# Side-chain changes in a nanobody directed at RraB

The binder, a nanobody, covers a surface of the ribonuclease E inhibitor RraB (Terrabacteria group) made up of strands, adjoining loops and a helical patch. Nothing here is measured: all structures and outcomes are predicted.

Target sequence: MSWLSKVLGGSKKQPSQQAAKGSLDQATLGQLARAGADLGKATDVVNYLYLPDEALAQEAGLELRSAGFAVQVRPAAKGPTWLARANKDMIPTAANIQQMREQFEGLASRLGGEYDGWEAAITR

Starting nanobody: DVQLVESGGGLVQPGGSLRLSCAASGFTISTYTMGWFRQAPGKEREFIGGIVRGGDSTYYAVSVKGRFTISRDNSKNTLYLQMNSLRPEDTAVYYCAASRLFTSKRLEGYDYWGQGTLVTVSS

The predicted pose of the binder on its target:
């Protein structure tokens, strides 16, 4: 029954999205390490969270500031959404990045937004 | 007082080449990821390519890969964009930008911006 096997293993949208995002985070950490980053040292990590309007982006900003992020809220560069750009110094271990992702994805889900991932500076 | 100044824009025929320069002052470009963006008439500003901080690795948008080359001369504190095989759809104002992040393709990842230089590709 090959179509049932595909369908049963094909809860791809939910588990493959999380596995793909975890794989993307690990690939980004690998790129940082190959570029000479010391992943045991704190570095500036920037997160991109998009919300449907300014009020929701400011609400996200308040929560993220409470969690220790510096947050800039501004209109997104593309489209009608609003960006909460949140950064802080943190040690970019896989566990810390996973915890951070869960925080941003949870906030996006609660406020009807989208978490678009993170970028980091290199600290050697 | 950080400044980025683009130059070298102009009119060029399809299939032609043009080299843009971006002179930086107030900071050392080798400590920043440098990027090129462009904005065609009536369109949003788009990323075209960058060169990583602390190295010579370059990365490009699909639309320009193989035709455009980014380099920098750290002794002159200057970023370059060599554009070959130009097409009418490359007509745009070209901007250089600087970021503290390792790599970024997002406008919101760049901290400093030039005022732009116009490139027109027309027969």
């Amino acid at each position: 029954m090959s179509w049932l096997s595909k369908v049963l293993g094909g809860s791809k949208k939910q588990p493959s999205q999380q596995a793909a995002k975890g794989s993307l985070d690990q690939a980004t950490l690998g790129q940082l390490a190959r570029a000479g980053a010391d992943l045991g040292k704190a570095t500036d990590v920037v997160n991109y969270l998009y919300l449907p309007d300014e009020a929701l982006a400011q609400e996200a900003g308040l929560e993220l500031r409470s969690a220790g992020f510096a947050v800039q809220v501004r209109p997104a560069a593309k489209g009608p959404t609003w960006l909460a750009r949140a950064n802080k110094d943190m040690i970019p271990t896989a566990a810390n990045i996973q915890q951070m992702r869960e925080q941003f994805e949870g906030l996006a889900s609660r406020l009807g937004g989208e978490y678009d991932g993170w970028e980091a500076a290199i600290t050697r | 007082d950080v400044q980025l100044v683009e130059s070298g824009g102009g009119l060029v025929q399809p299939g032609g080449s043009l080299r843009l320069s971006c002179a930086a002052s107030g900071f050392t470009i080798s400590t920043y990821t440098m990027g090129w963006f462009r904005q065609a008439p009536g369109k949003e500003r788009e990323f075209i390519g960058g060169i990583v901080r602390g190295g010579d690795s370059t990365y490009y948008a699909v639309s320009v890969k193989g035709r455009f080359t980014i380099s920098r001369d750290n002794s002159k504190n200057t970023l370059y964009l060599q554009m070959n095989s130009l097409r009418p759809e490359d007509t745009a104002v070209y901007y250089c930008a600087a970021s503290r992040l390792f790599t970024s393709k997002r406008l919101e990842g760049y901290d400093y911006w030039g005022q732009g230089t116009l490139v027109t590709v027309s027969s």

Numbering is sequential along each chain, not by an antibody scheme. Initially, the binder's CDR3 loop meets the target's helix (Q31, L32, A35), strands (including Y48, R85, D116 and E119) and loops (A77, I122). Every change is to the binder, and each variant is built on, and compared with, the best design so far.

(1) Consider L107→Y in CDR3: predicted affinity is lowered. Leucine rests against target A77, whereas the tyrosine variant has no reliable docked position, suggesting that the ring is too bulky beside this loop. L107 stays.

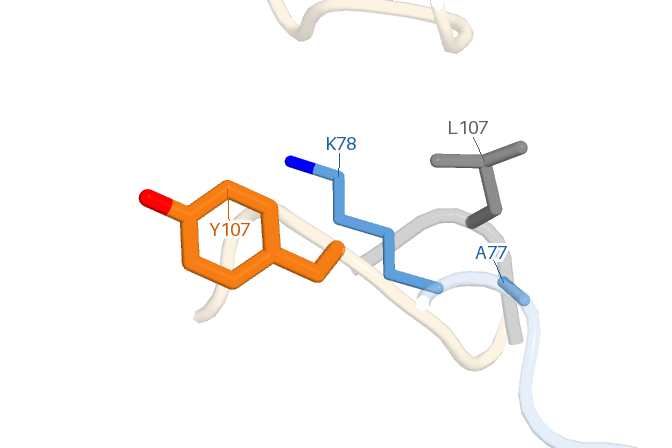
L107→Y overlaid on the earlier pose near target A77 and K78, with the old side chain gray, the new orange and target residues blue. The close-ups each come from a single predicted structure, whose polar contacts are dashed; the text counts only contacts that most of the models share.

(2) Here G54→Y in CDR2 and K105→E in CDR3 raise predicted binding. Glycine only grazes target R124, while tyrosine lies against it; position 105 remains marginal to target E119. The added packing is a plausible cause, though neither change is isolated. Both are carried forward.

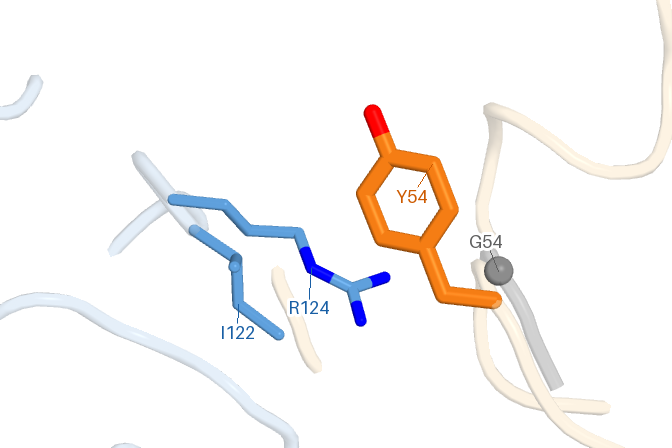
G54→Y beside target I122 and R124.

(3) What F102→L with T103→L does to predicted binding is reduce it sharply. F102 had nestled among target Q31, L32, A35 and I122, with a main-chain hydrogen bond to A120, while T103 hardly reached target E119. The variant cannot be placed reliably, perhaps because leucine fits this largely nonpolar patch less well than a flat ring. Neither change is kept.

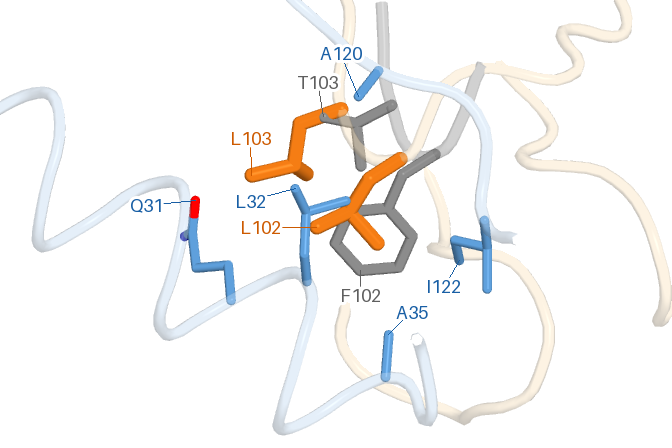
F102→L and T103→L with target Q31, L32, A35, A120 and I122.

(4) Should R106→W and E108→I be made, recognition of the target is expected to deteriorate greatly. R106 had lain on target Y48 and held D116 by a salt bridge and a hydrogen bond; E108 had contacted target A77, L83 and R85. No convincing complex emerges, possibly because polar interactions are lost, and the pair is discarded.

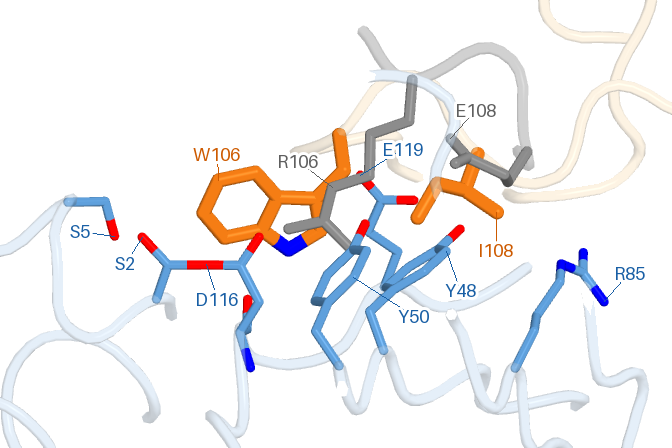
R106→W and E108→I overlaid on the earlier pose, with target residues including Y48, R85, D116 and E119.

(5) When F102→W and E105→N are introduced, the modelled complex is far weaker. Its geometry becomes uncertain. Since E105 scarcely met target E119, the likelier cause is that tryptophan overfills the F102 site between the target's helix and I122. Both are dropped.

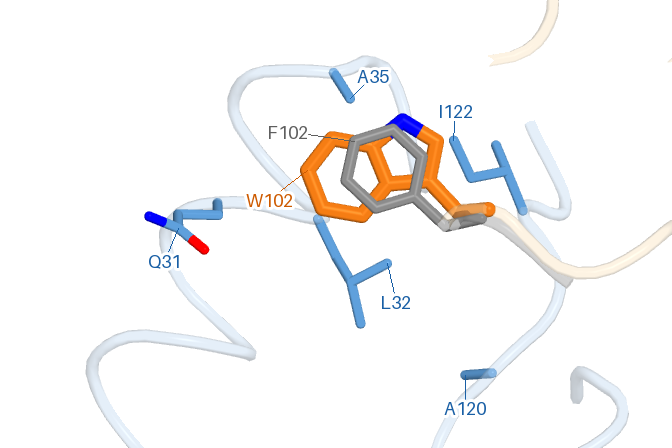
F102→W with target Q31, L32, A35, A120 and I122.

(6) Consider L107→V: computed affinity is raised. Both side chains sit against target A77, so the contacts alone do not explain the gain. Together with the tyrosine result, it suggests that a compact residue suits this loop. V107 is adopted.

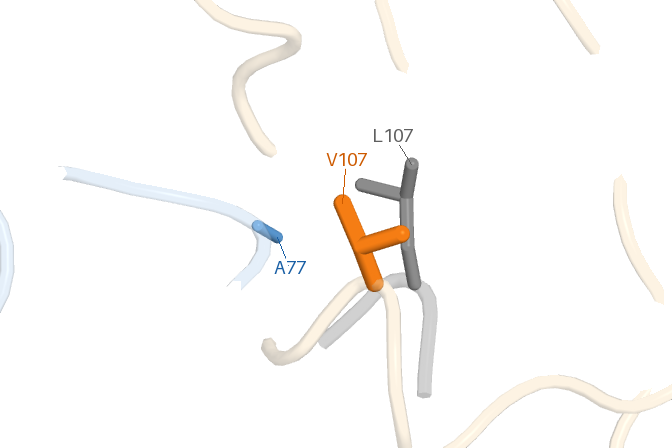
L107→V beside target A77.

(7) Here F102→M and E108→D lower predicted binding steeply. No dependable binding mode remains. Methionine removes the ring from the target's helix, and aspartate shortens a side chain that lay along target R74, A77 and L83 and hydrogen-bonded to the A77 backbone. Either could be responsible, and neither is retained.

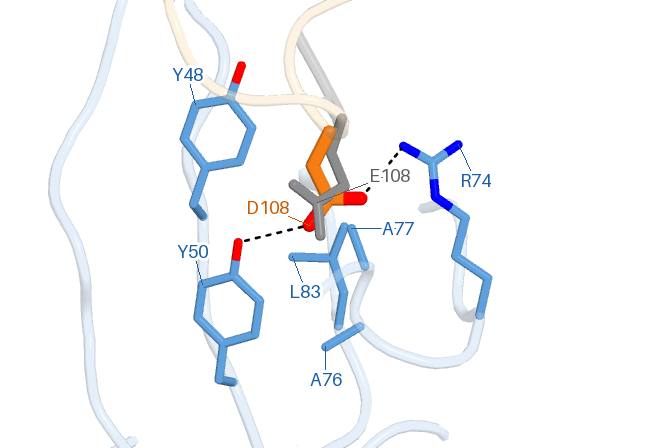
E108→D with target residues including R74, A77 and L83.

(8) The effect of E105→P, R106→S and E108→D is to reduce predicted binding severely. The binder's placement is unresolved. Serine is probably too short to replace the R106 salt bridges to target D116 and E119, although proline may also distort CDR3 and aspartate may fall short of target A77. All three are set aside.

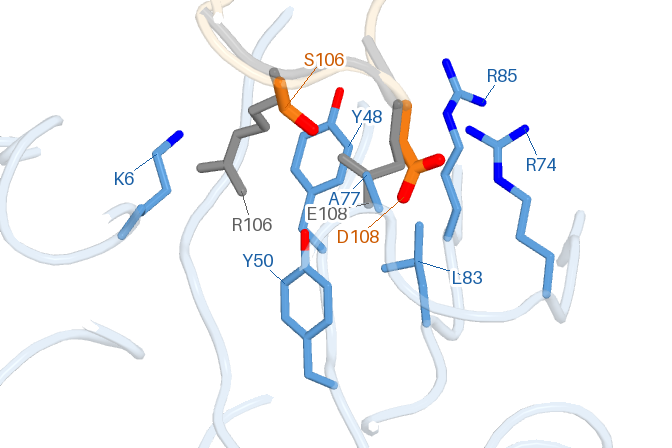
R106→S and E108→D overlaid on the earlier pose, with target residues including Y48, R74, A77 and R85.

(9) Should E105→M be made, predicted recognition continues essentially unaltered. Either residue merely brushes target E119, suggesting that a negative charge matters little at this peripheral position. E105 stays.

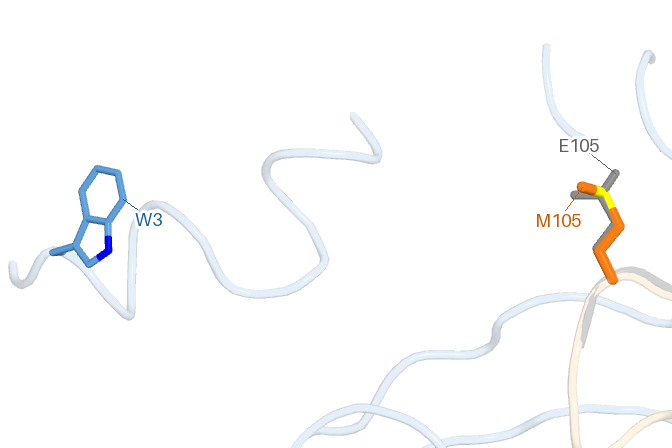
E105→M with target W3.

(10) When S104→K and G109→K are introduced in CDR3, the predicted complex is much weaker. S104 had hydrogen-bonded to target E119, and G109 had skimmed target Y48 and E119. Lysines might seem suited to an acidic neighbour, but no trustworthy arrangement is found, perhaps because long side chains crowd these positions. Neither is kept.

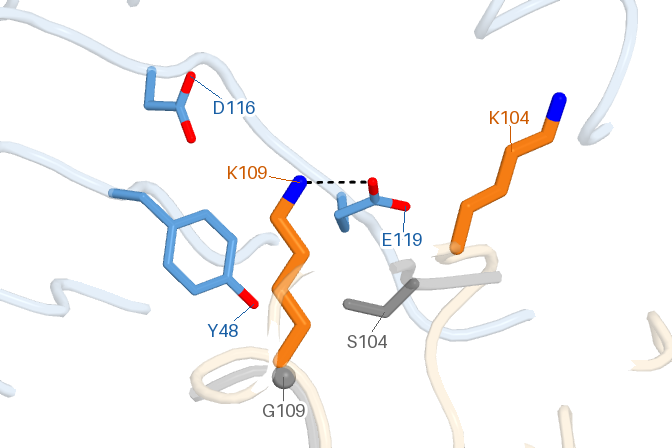
S104→K and G109→K with target Y48, D116 and E119.

(11) Consider G55→S in CDR2 with R100→K in CDR3: modelled affinity is raised. Position 55 makes no lasting target contact in either form, and K100 adds only a glancing approach to target I122 to the existing one at A121. The contacts offer no clear explanation. Both changes are carried forward.

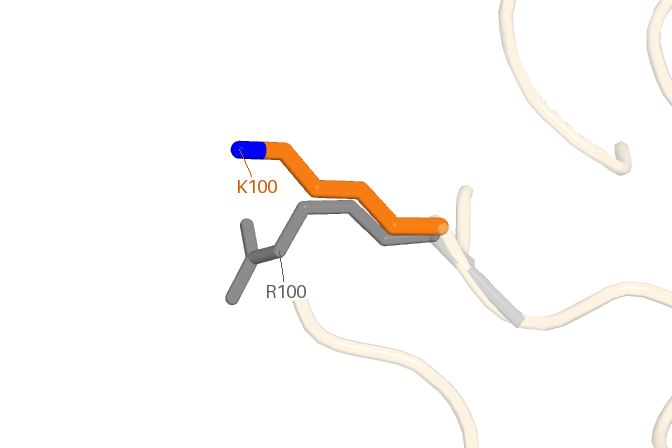
R100→K, with no target residue near enough to draw.

(12) Here T103→N, S104→H and R106→Y greatly lower predicted binding. T103 was peripheral, but S104 had bonded to target E119, and R106 had engaged target Y48, Y50, D116 and E119. The variant has no well-defined docking, consistent with disruption of this polar network, though no single change can be blamed. All are rejected.

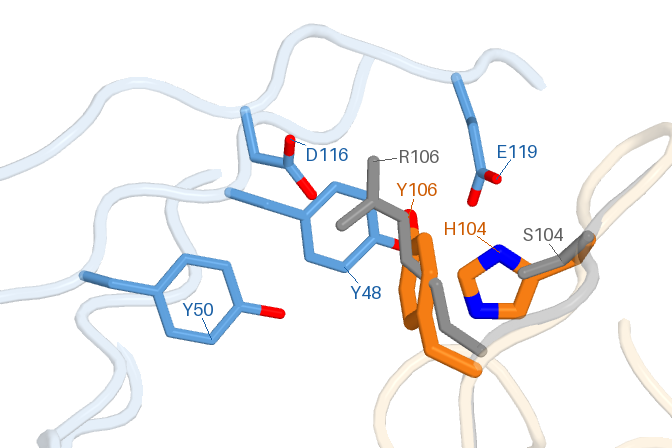
S104→H and R106→Y overlaid on the earlier pose, with target Y48, Y50, D116 and E119.

(13) What T31→S in CDR1, with S99→T and T103→R in CDR3, does to predicted binding is improve it. Positions 31 and 99 have no persistent target contact before or after, and 103 still only skirts target E119. Longer-range attraction between arginine and this acidic region is possible, but direct contacts do not account for the gain. All three are adopted.

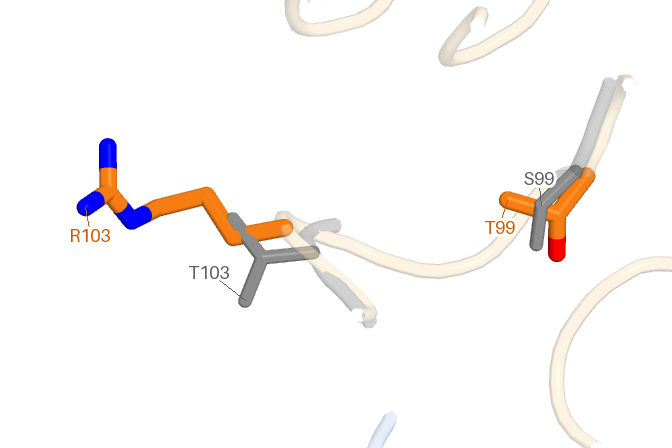
S99→T and T103→R, with no target residue near enough to draw.

(14) Should Y54→M and F102→H be made, recognition is predicted to stay about the same. Y54 had leaned on target I122 and R124, whereas methionine only grazes R124. H102 keeps the phenylalanine's contacts except target A35, and binder R106 gains packing against target D116. Histidine may serve as a similarly sized flat ring. The best design so far is unchanged.

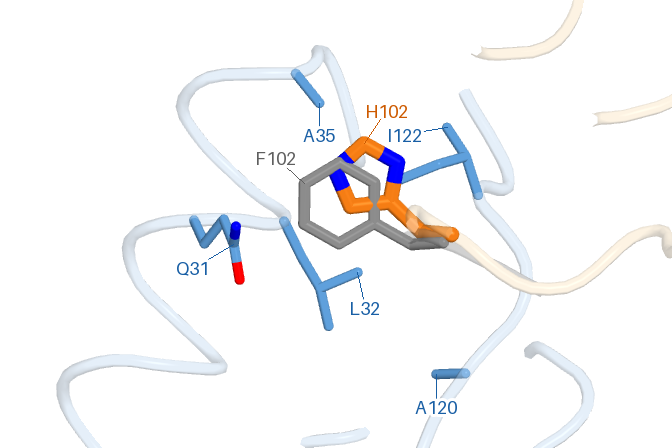
F102→H with target Q31, L32, A35, A120 and I122.

(15) When F102→M and V107→F are introduced, the computed complex is weaker. M102 preserves the contacts of F102, and F107 still meets target A77, but the backbone of binder E108 loses its hydrogen bond to target R74. Bulk at 107 may displace its neighbour, in keeping with the tyrosine result, though methionine could contribute. Both are dropped.

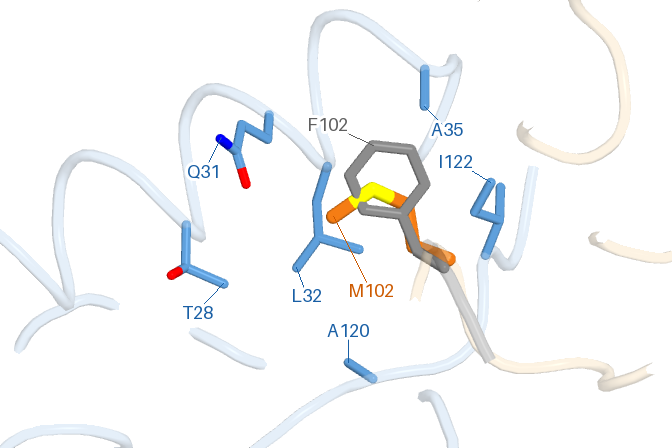
F102→M with target T28, Q31, L32, A35, A120 and I122.

(16) Consider R53→L in CDR2 with E108→W: predicted affinity is raised. Leucine settles against target I122, which arginine hardly reached. W108 lies on target R74 and L83 and hydrogen-bonds to the P75 backbone; the bond to target R85 persists, while the R74 bond and A77 contacts go. Better nonpolar packing at either site may explain the gain. Both are carried forward.

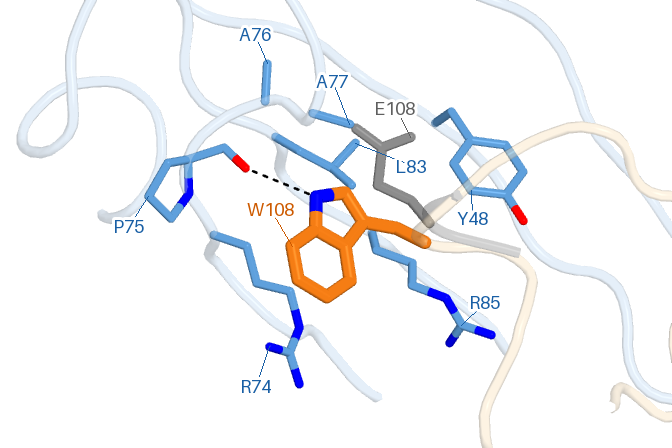
E108→W with target residues including R74, P75, L83 and R85.

(17) Here R103→K lowers predicted binding sharply. Lysine forms a salt bridge with target E119, which arginine only brushed, but the binder shifts. Framework E44 loses its hydrogen bond to the target's G79 backbone, and binder R106 and V107 lose their packing against target E119 and A77, respectively. The new ion pair apparently fails to offset these losses, and R103 stays.

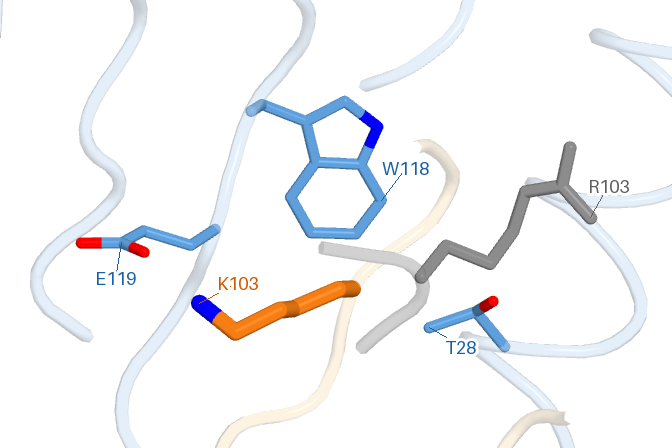
R103→K, with the earlier binder overlaid on the new pose, near target T28, W118 and E119.

The best design overall is variant 16, which has a confidently modelled interface and is predicted to bind far better than the start. It carries T31→S, R53→L, G54→Y, G55→S, S99→T, R100→K, T103→R, K105→E, L107→V and E108→W.

Final nanobody: DVQLVESGGGLVQPGGSLRLSCAASGFTISSYTMGWFRQAPGKEREFIGGIVLYSDSTYYAVSVKGRFTISRDNSKNTLYLQMNSLRPEDTAVYYCAATKLFRSERVWGYDYWGQGTLVTVSS

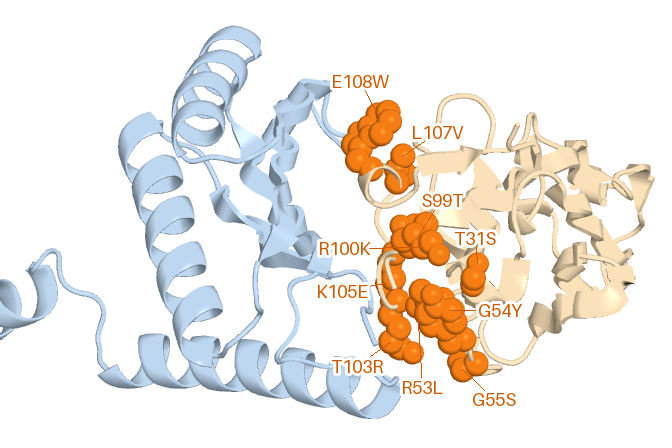
The final complex, with the target pale blue, the binder pale orange and side chains that differ from the start as orange spheres.

The predictions favor an interface carried by CDR3, with nonpolar packing around a polar center. Binder L101 covers target V46, E119 and A120, and a medium-sized ring at 102 fits against the target's helix: phenylalanine, or possibly histidine. A small hydrogen-bonding serine at 104 and arginine at 106 serve the acidic patch of target D116 and E119. Compact valine suits 107, and binder D111 pairs with target R85. Tryptophan at 108 covers target R74 and L83, while leucine at 53 and tyrosine at 54 cover the target's I122–R124 loop, although each arrived with another change. Binder position 105 accepts glutamate or methionine.

The predictions disfavor aromatic bulk at binder position 107 and lysine in place of R103. They also caution against leucine, methionine or tryptophan at 102, aspartate or isoleucine at 108, and replacing S104, R106 or G109, although that evidence comes only from combined changes.